# Replacements in a nanobody designed against Ycf3

The target was photosystem I assembly protein Ycf3.

Target sequence: MPRTQRNDNFIDKSFTVMADLILKLLPTNNQAKEAFAYYRDGMSAQADGEYAEALENYYEALNLEDDPNDRSYILYNIGLIHASNGEHDQALEYYHQALENNPRMPQALNNIAVIFHYRGEKAKETGNSRDANSYFDQAAEYWKQAISLAPNNYIEAQNWLKTTGRSNKEVFF

Starting nanobody, numbered sequentially along the chain: EVQLVESGGGLVQAGESLRLSCAASGSSSVFLKSGWYRQPPGKQREGVAAINLPGNTNYAESVKGRFAISKANAKNTVYLQMNSLRPEDTAVYYCKVAENGLRYWGQGTQVTVSS

Here is the predicted structure of the unmutated complex.
Amino acid sequence: MPRTQRNDNFIDKSFTVMADLILKLLPTNNQAKEAFAYYRDGMSAQADGEYAEALENYYEALNLEDDPNDRSYILYNIGLIHASNGEHDQALEYYHQALENNPRMPQALNNIAVIFHYRGEKAKETGNSRDANSYFDQAAEYWKQAISLAPNNYIEAQNWLKTTGRSNKEVFF
Amino acid sequence: EVQLVESGGGLVQAGESLRLSCAASGSSSVFLKSGWYRQPPGKQREGVAAINLPGNTNYAESVKGRFAISKANAKNTVYLQMNSLRPEDTAVYYCKVAENGLRYWGQGTQVTVSS
């Protein structure tokens, strides 16, 4: 049991922890109220594991929601469903859309990093150390930026950065 | 494929200001890192300013307090506001961005500061 969890700890914790994270201001108009109702129904379905229903509600919420901050939470939750289904390319796409709307979202940065870390581990298992290092370098960059926003969080990622020699801050890239 | 187009360079007098712009196209995501580099005549290219995805900035010591990097995510554009320009700021200025492990450079824009 412990051996099968060593790499999965990042993925399991990241892909499930942030599904309910939202601070919702009171909607200011009828369209915003309808968008929020779809968002709440999507979260309820997601919590029940009804991912197809959750996605339908999130797409309706996204069609109605104009506020970039609120859109970012909807997009993040869609990404989380895709990641939970193992659909990593789609998850990345939605996490990037969340960051386009809200560039200060450490949860999205962290979950992108987790996907790149997973890819690095897979490349390492097949002996492709050049691809592994490239993926790990990408994971490190996303984690450094998530940590910059939430320096008391992501302790396992901070430890990984130190032990792999990737904790250096570069002023220019 | 990302393409970068710089604008805003030119000839100015010492003490004046310029604003450089770098418009990006061909990408659907925000850049993990964006920055400005410059190559003074006869010298190697050097970093000037950088901004990361959350908006944290870094500057070369020679430009701190005079230059400001910013970005407009809705326009996919990075700016460099250059105040109190000096003749030693004369250089070709290059925009650079990083996305998905790749790095992209602009073509460069000339800034010439006369005394």

All structures and effects described here were computed predictions, and none was measured in the laboratory.

## 1. Mutant N52L

Binder Asn52, in CDR2, lay against target Gln145 and was replaced by leucine. The predicted effect of N52L on affinity was strongly detrimental, and the starting nanobody remained the working design. The mutant could not be placed reliably on the target. Leucine is close to asparagine in size but lacks its polar amide; the original contact did not explain so large an effect.

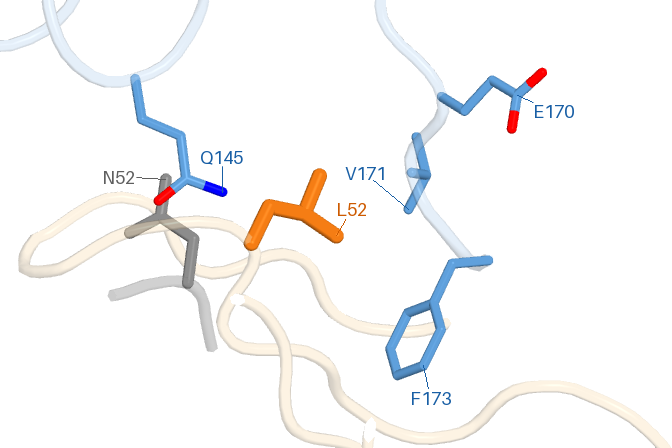
N52L overlaid on the earlier pose, with the old side chain in gray, the new one in orange, and target Gln145, Glu170, Val171 and Phe173 in blue. Dashes in these pictures mark polar contacts in a single prediction; the text goes by what most predictions agree on, which may be fewer bonds.

## 2. Mutant L32F, N52D, N58R, G101N

Binder Leu32 (CDR1) rested on target Glu141, Tyr142 and Gln145, with a backbone hydrogen bond to Gln145. In CDR2, Asn52 met target Gln145 and Asn58 met target Val171, while Gly101 (CDR3) grazed target Gln138. Against the working design, L32F, N52D, N58R and G101N together were predicted to give a much poorer binder and were discarded. No dependable complex emerged, so the effects of added bulk and new charges could not be separated.

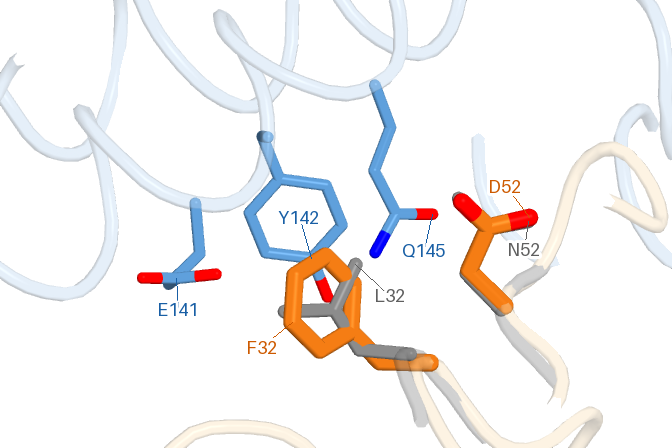
L32F and N52D overlaid on the earlier pose beside target Glu141, Tyr142 and Gln145.

## 3. Mutant L53Y

Binder Leu53 (CDR2) contacted target Leu99 and Pro103, and its backbone hydrogen-bonded to target Gln145. For the L53Y mutant, binding was predicted to deteriorate, and leucine was retained. The new contacts were uncertain. A nonpolar leucine and proline surface plausibly suited an aliphatic side chain better than a larger ring bearing a hydroxyl.

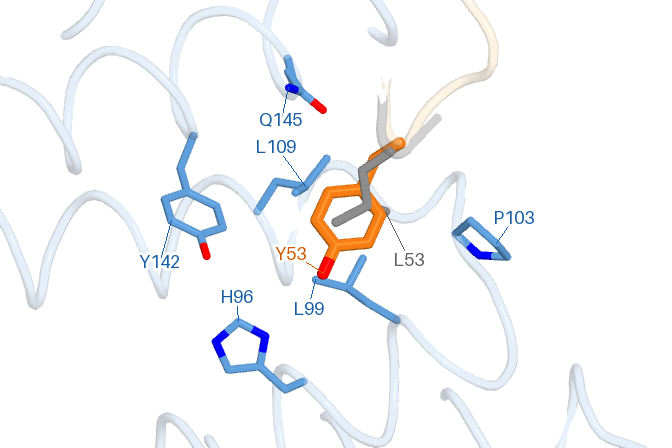
L53Y with target Leu99, Pro103, Leu109 and Gln145.

## 4. Mutant L32W

Tryptophan replaced binder Leu32, which sat against Glu141, Tyr142 and Gln145 of a target helix. Under L32W, modelled affinity fell sharply, and the working design stood. The binding geometry was unresolved, but the rigid indole may have been too large for the space between these helical side chains.

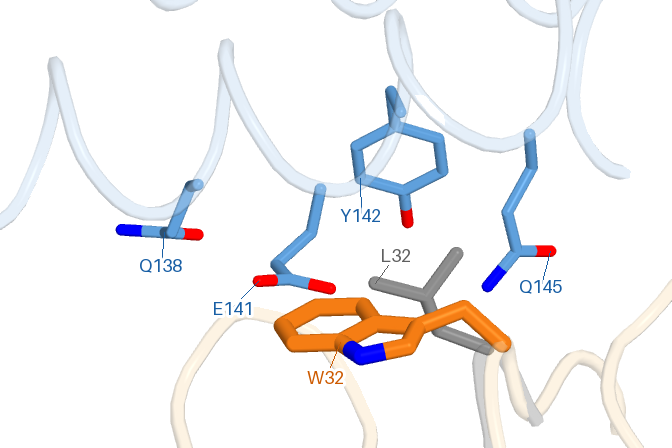
L32W overlaid on the earlier pose beside target Gln138, Glu141, Tyr142 and Gln145.

## 5. Mutant V97A, G101S

V97A and G101S altered CDR3, where Val97 only brushed target Phe173 and Gly101 only brushed target Gln138. The computed verdict was greatly worsened binding, and neither replacement was kept. No trustworthy pose was obtained, and such marginal contacts did not account for the loss. A change in loop support or backbone shape was possible.

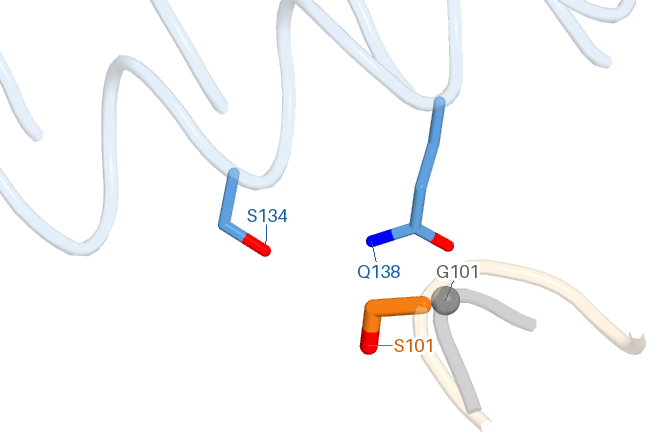
G101S overlaid on the earlier pose near target Ser134 and Gln138.

## 6. Mutant S29T, G35R

In CDR1, Ser29 made glancing contact with target His96 and Glu100, as did Gly35 with target Phe173. Introducing S29T and G35R greatly decreased predicted affinity, so both were dropped. The complex was poorly defined. Arginine in place of glycine could have crowded the target's C-terminal phenylalanine, although it was not tested apart from S29T.

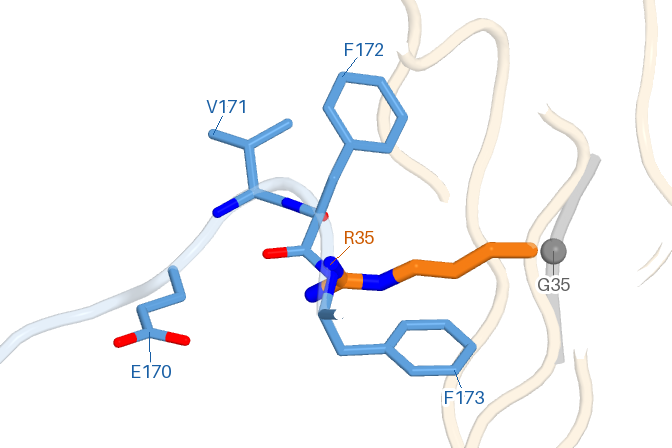
G35R overlaid on the earlier pose beside target Glu170, Val171, Phe172 and Phe173.

## 7. Mutant L32V

L32V shortened the binder side chain that met target Glu141, Tyr142 and Gln145. Its expected effect on affinity was severely detrimental, and Leu32 stayed. No reliable contacts could be assigned. Valine branches closer to the backbone and may have fallen short of the helix; together with L32W, this suggested a need for leucine's particular shape as well as its hydrophobicity.

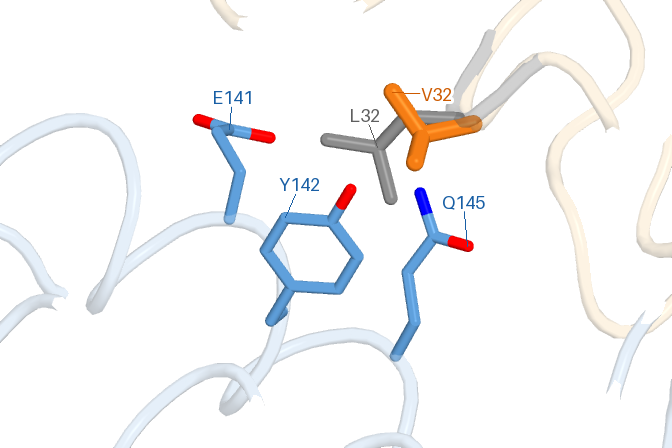
L32V overlaid on the earlier pose beside target Glu141, Tyr142 and Gln145.

## 8. Mutant N58D, N100D

Two binder amides became carboxylates. Asn58 (CDR2) had rested on target Val171, and Asn100 (CDR3) had skimmed target His96, Phe116 and Gln138. Against the working design, N58D with N100D was predicted to give a better binder, and both were carried forward.

Asp58 hydrogen-bonded to the backbone of target Val171 and contacted both Val171 and Phe172, while Asp100 hydrogen-bonded to target Tyr142. Binder Lys33 gained packing against target Val171 and hydrogen bonds to the Glu170 and Val171 backbone, although binder Tyr37 lost contact with target Phe172. Carboxylates are strong acceptors for backbone amides and tyrosine hydroxyls, which may have helped without adding bulk. Neither replacement could be credited alone.

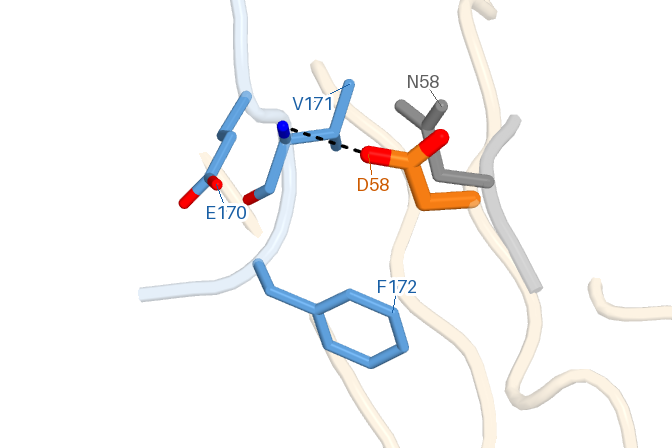
N58D with target Glu170, Val171 and Phe172.

## 9. Mutant N56R

Binder Asn56 (CDR2), hydrogen-bonded to target Ser148, was replaced by arginine. For the N56R mutant, binding was expected to deteriorate greatly, and the replacement was set aside. Its placement on the target was uncertain. A long, cationic side chain might have both forfeited the serine bond and been repelled by nearby target Lys169.

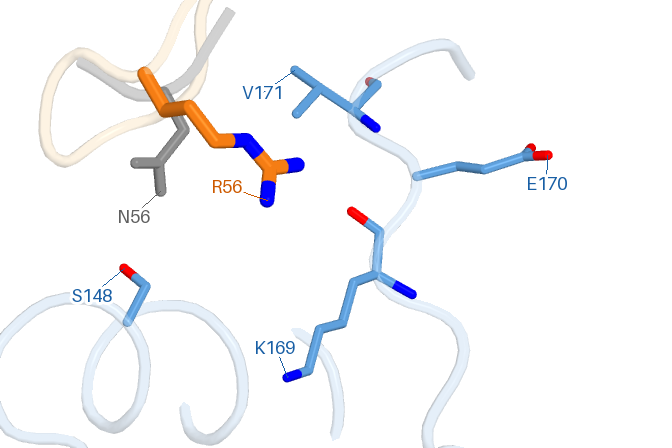
N56R overlaid on the earlier pose near target Ser148, Lys169, Glu170 and Val171.

## 10. Mutant L53E, D100R

L53E put a charge on the binder residue touching target Leu99 and Pro103, and D100R reversed the charge of the one bonded to target Tyr142. Under this pair, predicted affinity dropped steeply, and neither was adopted. No credible complex was available to inspect. Burying glutamate on a nonpolar patch and removing the tyrosine's acceptor were both plausible causes.

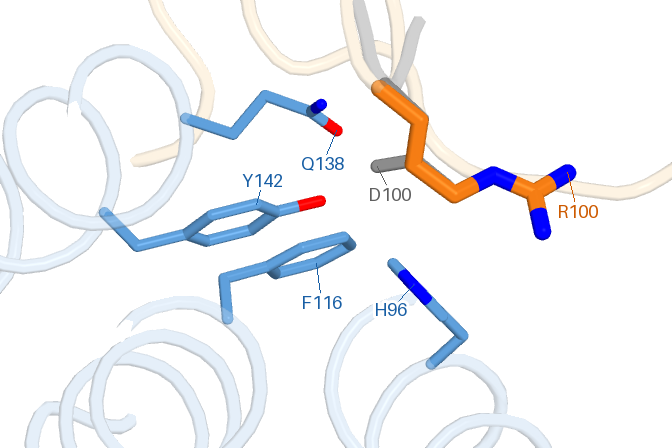
D100R overlaid on the earlier pose beside target His96, Phe116, Gln138 and Tyr142.

## 11. Mutant E99R

Binder Glu99 (CDR3) had no consistent contact with the target. The computed verdict on E99R was improved binding, and it entered the working design. Arg99 lay against target His96, and neighbouring binder Asp100 gained a hydrogen bond to the same histidine. Arginine's longer reach probably added contact surface, and removing a negative charge beside Asp100 may have helped to position that residue.

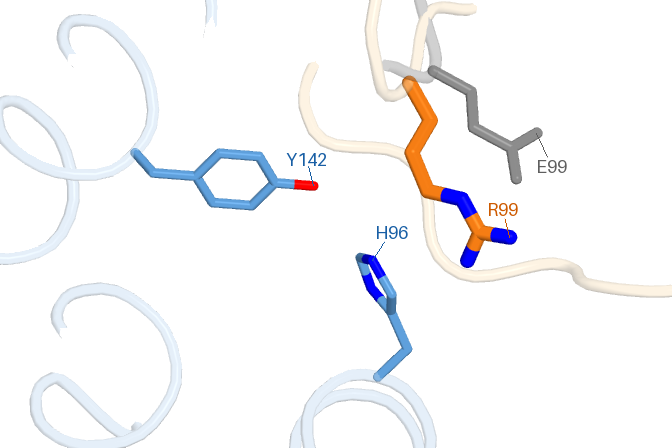
E99R with target His96 and Tyr142.

## 12. Mutant S34M, N56E, D58N, R99Q

Binder Ser34 (CDR1) grazed target Phe173, and binder Asn56 bonded to target Ser148. Binder Asp58 held target Val171 and Phe172, and binder Arg99 met target His96. Introducing S34M, N56E, D58N and R99Q decreased modelled affinity, and the set was rejected.

Met34 remained peripheral, Glu56 formed a salt bridge with target Lys169, and Gln99 bonded to target Tyr142. Asn58 kept only its packing against target Val171. Binder Lys33 lost its hold on target Glu170 and Val171, while binder Tyr37 regained target Phe172. This reversed several changes seen in mutant 8, suggesting that Asp58 helped to organize contacts with the target's tail, although its effect was not isolated.

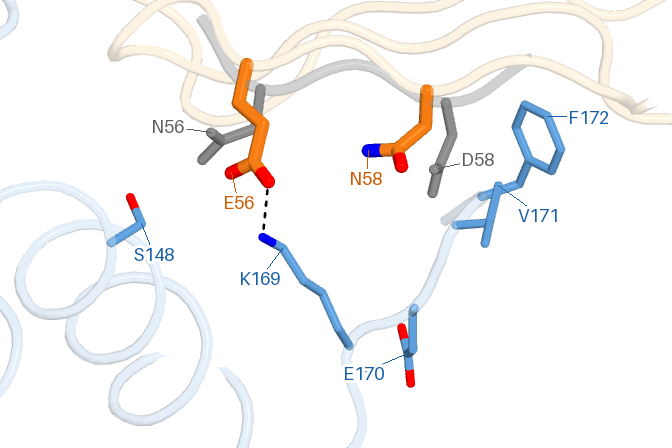
D58N and N56E with target Ser148, Lys169, Val171 and Phe172.

## 13. Mutant P54Q

Binder Pro54 (CDR2) lay on target Gln145 and Leu149 and made a backbone hydrogen bond to target Arg104. The predicted effect of P54Q was highly detrimental, so proline was retained. Gln54 preserved the packing but bonded to target Gln145 instead of Arg104. Binder Asn56, Asn52 and Lys33 lost, respectively, the bond to target Ser148 and packing against target Val171 and Glu141, while binder Asp100 gained packing against target His96. A flexible polar side chain may have suited the Leu149 surface poorly and unsettled the loop.

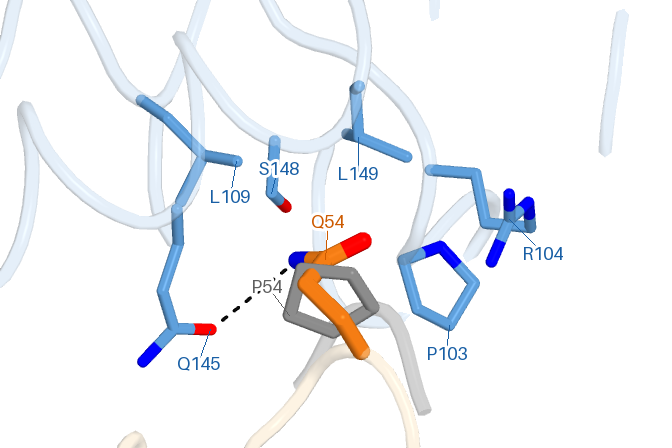
P54Q with target Arg104, Gln145, Ser148 and Leu149.

## 14. Mutant L32F, R99Q

Binder Leu32 contacted target Glu141, Tyr142 and Gln145, and binder Arg99 contacted target His96. Relative to the working design, L32F with R99Q was predicted to leave a far poorer binder and was not pursued. Phe32 kept its backbone bond to target Gln145 but packed only against Glu141 and Tyr142, and Gln99 found no lasting partner. Binder Lys33 lost packing against target Glu141 and Val171, and binder Ala50 against Val171, though binder Tyr37 regained target Phe172. An ill-fitting ring, the lost histidine contact, or both could have been responsible.

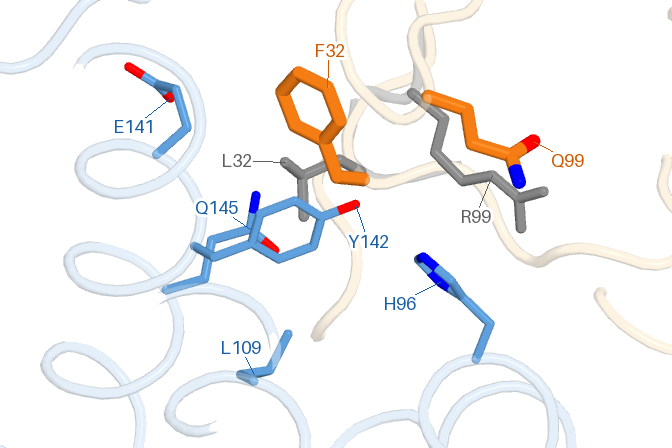
L32F and R99Q with target His96, Glu141, Tyr142 and Gln145.

## 15. Mutant N52L, P54I, N56E, G101L

In CDR2, Asn52 touched target Gln145 and Val171, Pro54 engaged target Arg104, Gln145 and Leu149, and Asn56 bonded to target Ser148. In CDR3, Gly101 scarcely reached target Gln138. For the mutant combining N52L, P54I, N56E and G101L, binding was predicted to improve, and it became the working design.

Leu52 and Ile54 preserved their predecessors' contacts, with Ile54 adding a backbone bond to target Gln145. Glu56 exchanged the serine bond for a salt bridge with target Lys169. Leu101 spread over target Ser134, Tyr135 and Gln138, and the backbone of binder Asp100 bonded to Gln138. Binder Lys33 lost its contacts with target Val171 and its packing against Glu141.

Wider nonpolar coverage and complementary charge probably contributed, but no replacement was isolated. N52L had been strongly unfavorable alone, so its effect either depended on its surroundings or was outweighed here.

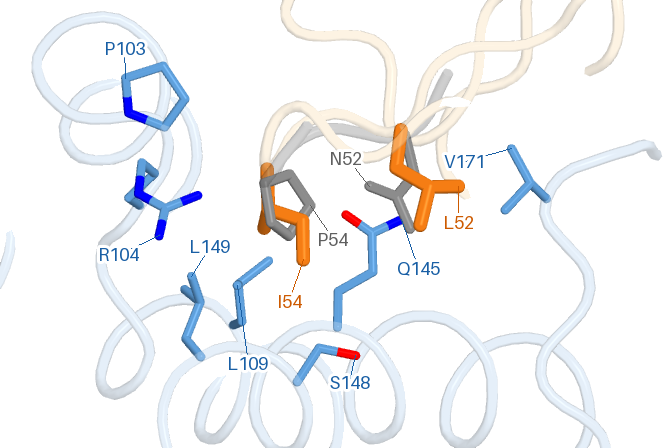
P54I and N52L with target Arg104, Gln145, Leu149 and Val171.

## 16. Mutant L102D

Aspartate replaced binder Leu102 (CDR3), which had no persistent target contact. Under L102D, predicted affinity held roughly steady, and the working design kept leucine. Asp102 likewise found no partner, which probably explained why so marked a chemical change mattered so little.

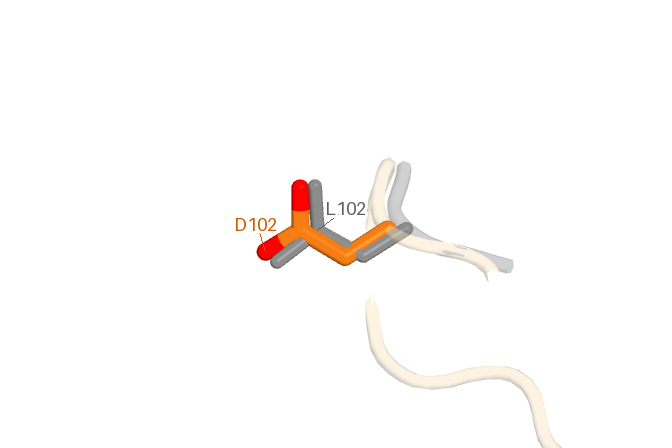
L102D, with no target residue near enough to be drawn.

## 17. Mutant V30G, S34Y, A98V, L101H

In CDR1, Val30 rested on target Leu99 and Glu100, and Ser34 brushed target Phe173. In CDR3, Ala98 met target Phe173, and Leu101 covered target Ser134, Tyr135 and Gln138. The computed verdict on V30G, S34Y, A98V and L101H was much worsened binding, and none was kept.

Gly30 and Tyr34 made no stable contact, Val98 merely grazed target Glu141, and His101 retained only target Gln138. Binder Lys33 traded target Glu170 and Phe173 for a bond to the Val171 backbone. Binder Tyr37 lost its hydrogen bond to target Phe173, although it and binder Ala50 now packed against that residue. Reduced helix coverage and a shifted tail were both likely contributors.

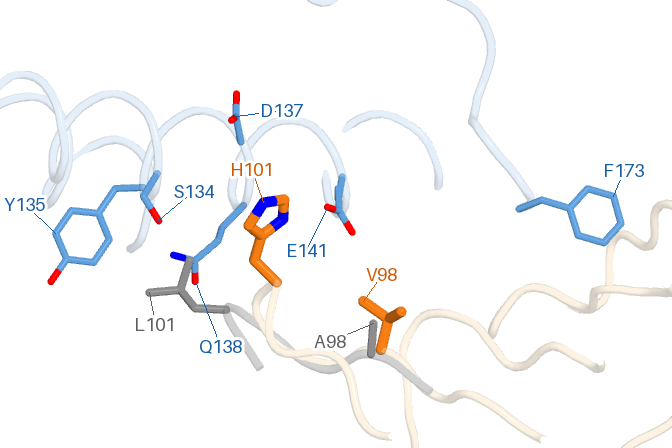
L101H and A98V with target Ser134, Tyr135, Gln138, Glu141 and Phe173.

## 18. Mutant L32G, L52V

Binder Leu32 sat on target Glu141, Tyr142 and Gln145, while binder Leu52 spanned target Gln145 and Val171. Introducing L32G and L52V decreased expected affinity, and both leucines stayed. Val52 kept the same partners, whereas Gly32 had none. Binder Val30 lost target Leu99, binder Lys33 exchanged its bond to target Glu170 for packing against Glu141, and binder Glu56 gained a bond to target Ser148. Removal of the Leu32 side chain seemed the likelier cause, given the single replacements there, but L52V could not be excluded.

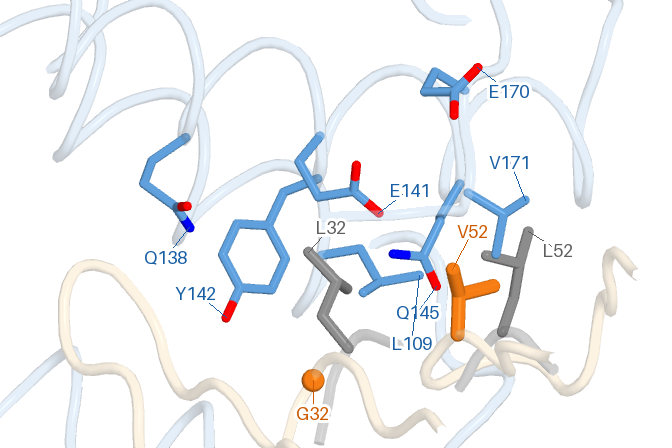
L32G and L52V with target Glu141, Tyr142, Gln145 and Val171.

## Final design and target preferences

Mutant 15 was the best overall and was predicted to bind far better than the starting nanobody, with a confidently modelled interface. It carried N52L, P54I, N56E, N58D, E99R, N100D and G101L.

Final sequence: EVQLVESGGGLVQAGESLRLSCAASGSSSVFLKSGWYRQPPGKQREGVAAILLIGETDYAESVKGRFAISKANAKNTVYLQMNSLRPEDTAVYYCKVARDLLRYWGQGTQVTVSS

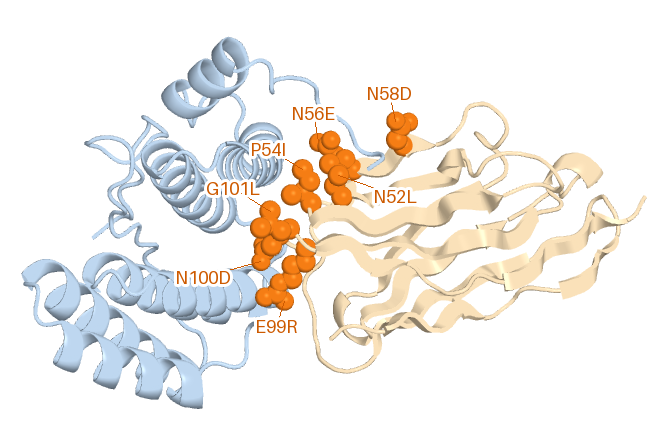
The final complex, with the target in pale blue, the binder in pale orange, and side chains differing from the start as orange spheres.

The predictions favored aliphatic side chains against the target's helical face. These were binder Leu32 on target Glu141, Tyr142 and Gln145, binder Val30 and Leu53 around target Leu99, and proline or isoleucine at binder position 54 on target Leu149. As part of a combined change, binder Leu101 extended this coverage to target Tyr135.

Charges were favored where they had specific partners. Binder Arg99 and Asp100 engaged target His96, and Asp100 also bonded to target Tyr142. Binder Lys33 paired with target Glu141. Along the target's tail, binder Glu56 met Lys169 and binder Asp58 met Val171 and Phe172, though the acidic replacements were only tested in combinations. Binder Tyr37 and Lys96, never varied, held the backbone of target Phe173.

The predictions disfavored larger or smaller residues at binder position 32, tyrosine at 53, glutamine at 54, arginine at 56, and leucine at 52 as a lone change to the starting design. Less directly, the combined mutants argued against negative charge at 53, positive charge at 100, and added bulk at 34, 35 or 98 beside the target's terminal phenylalanine.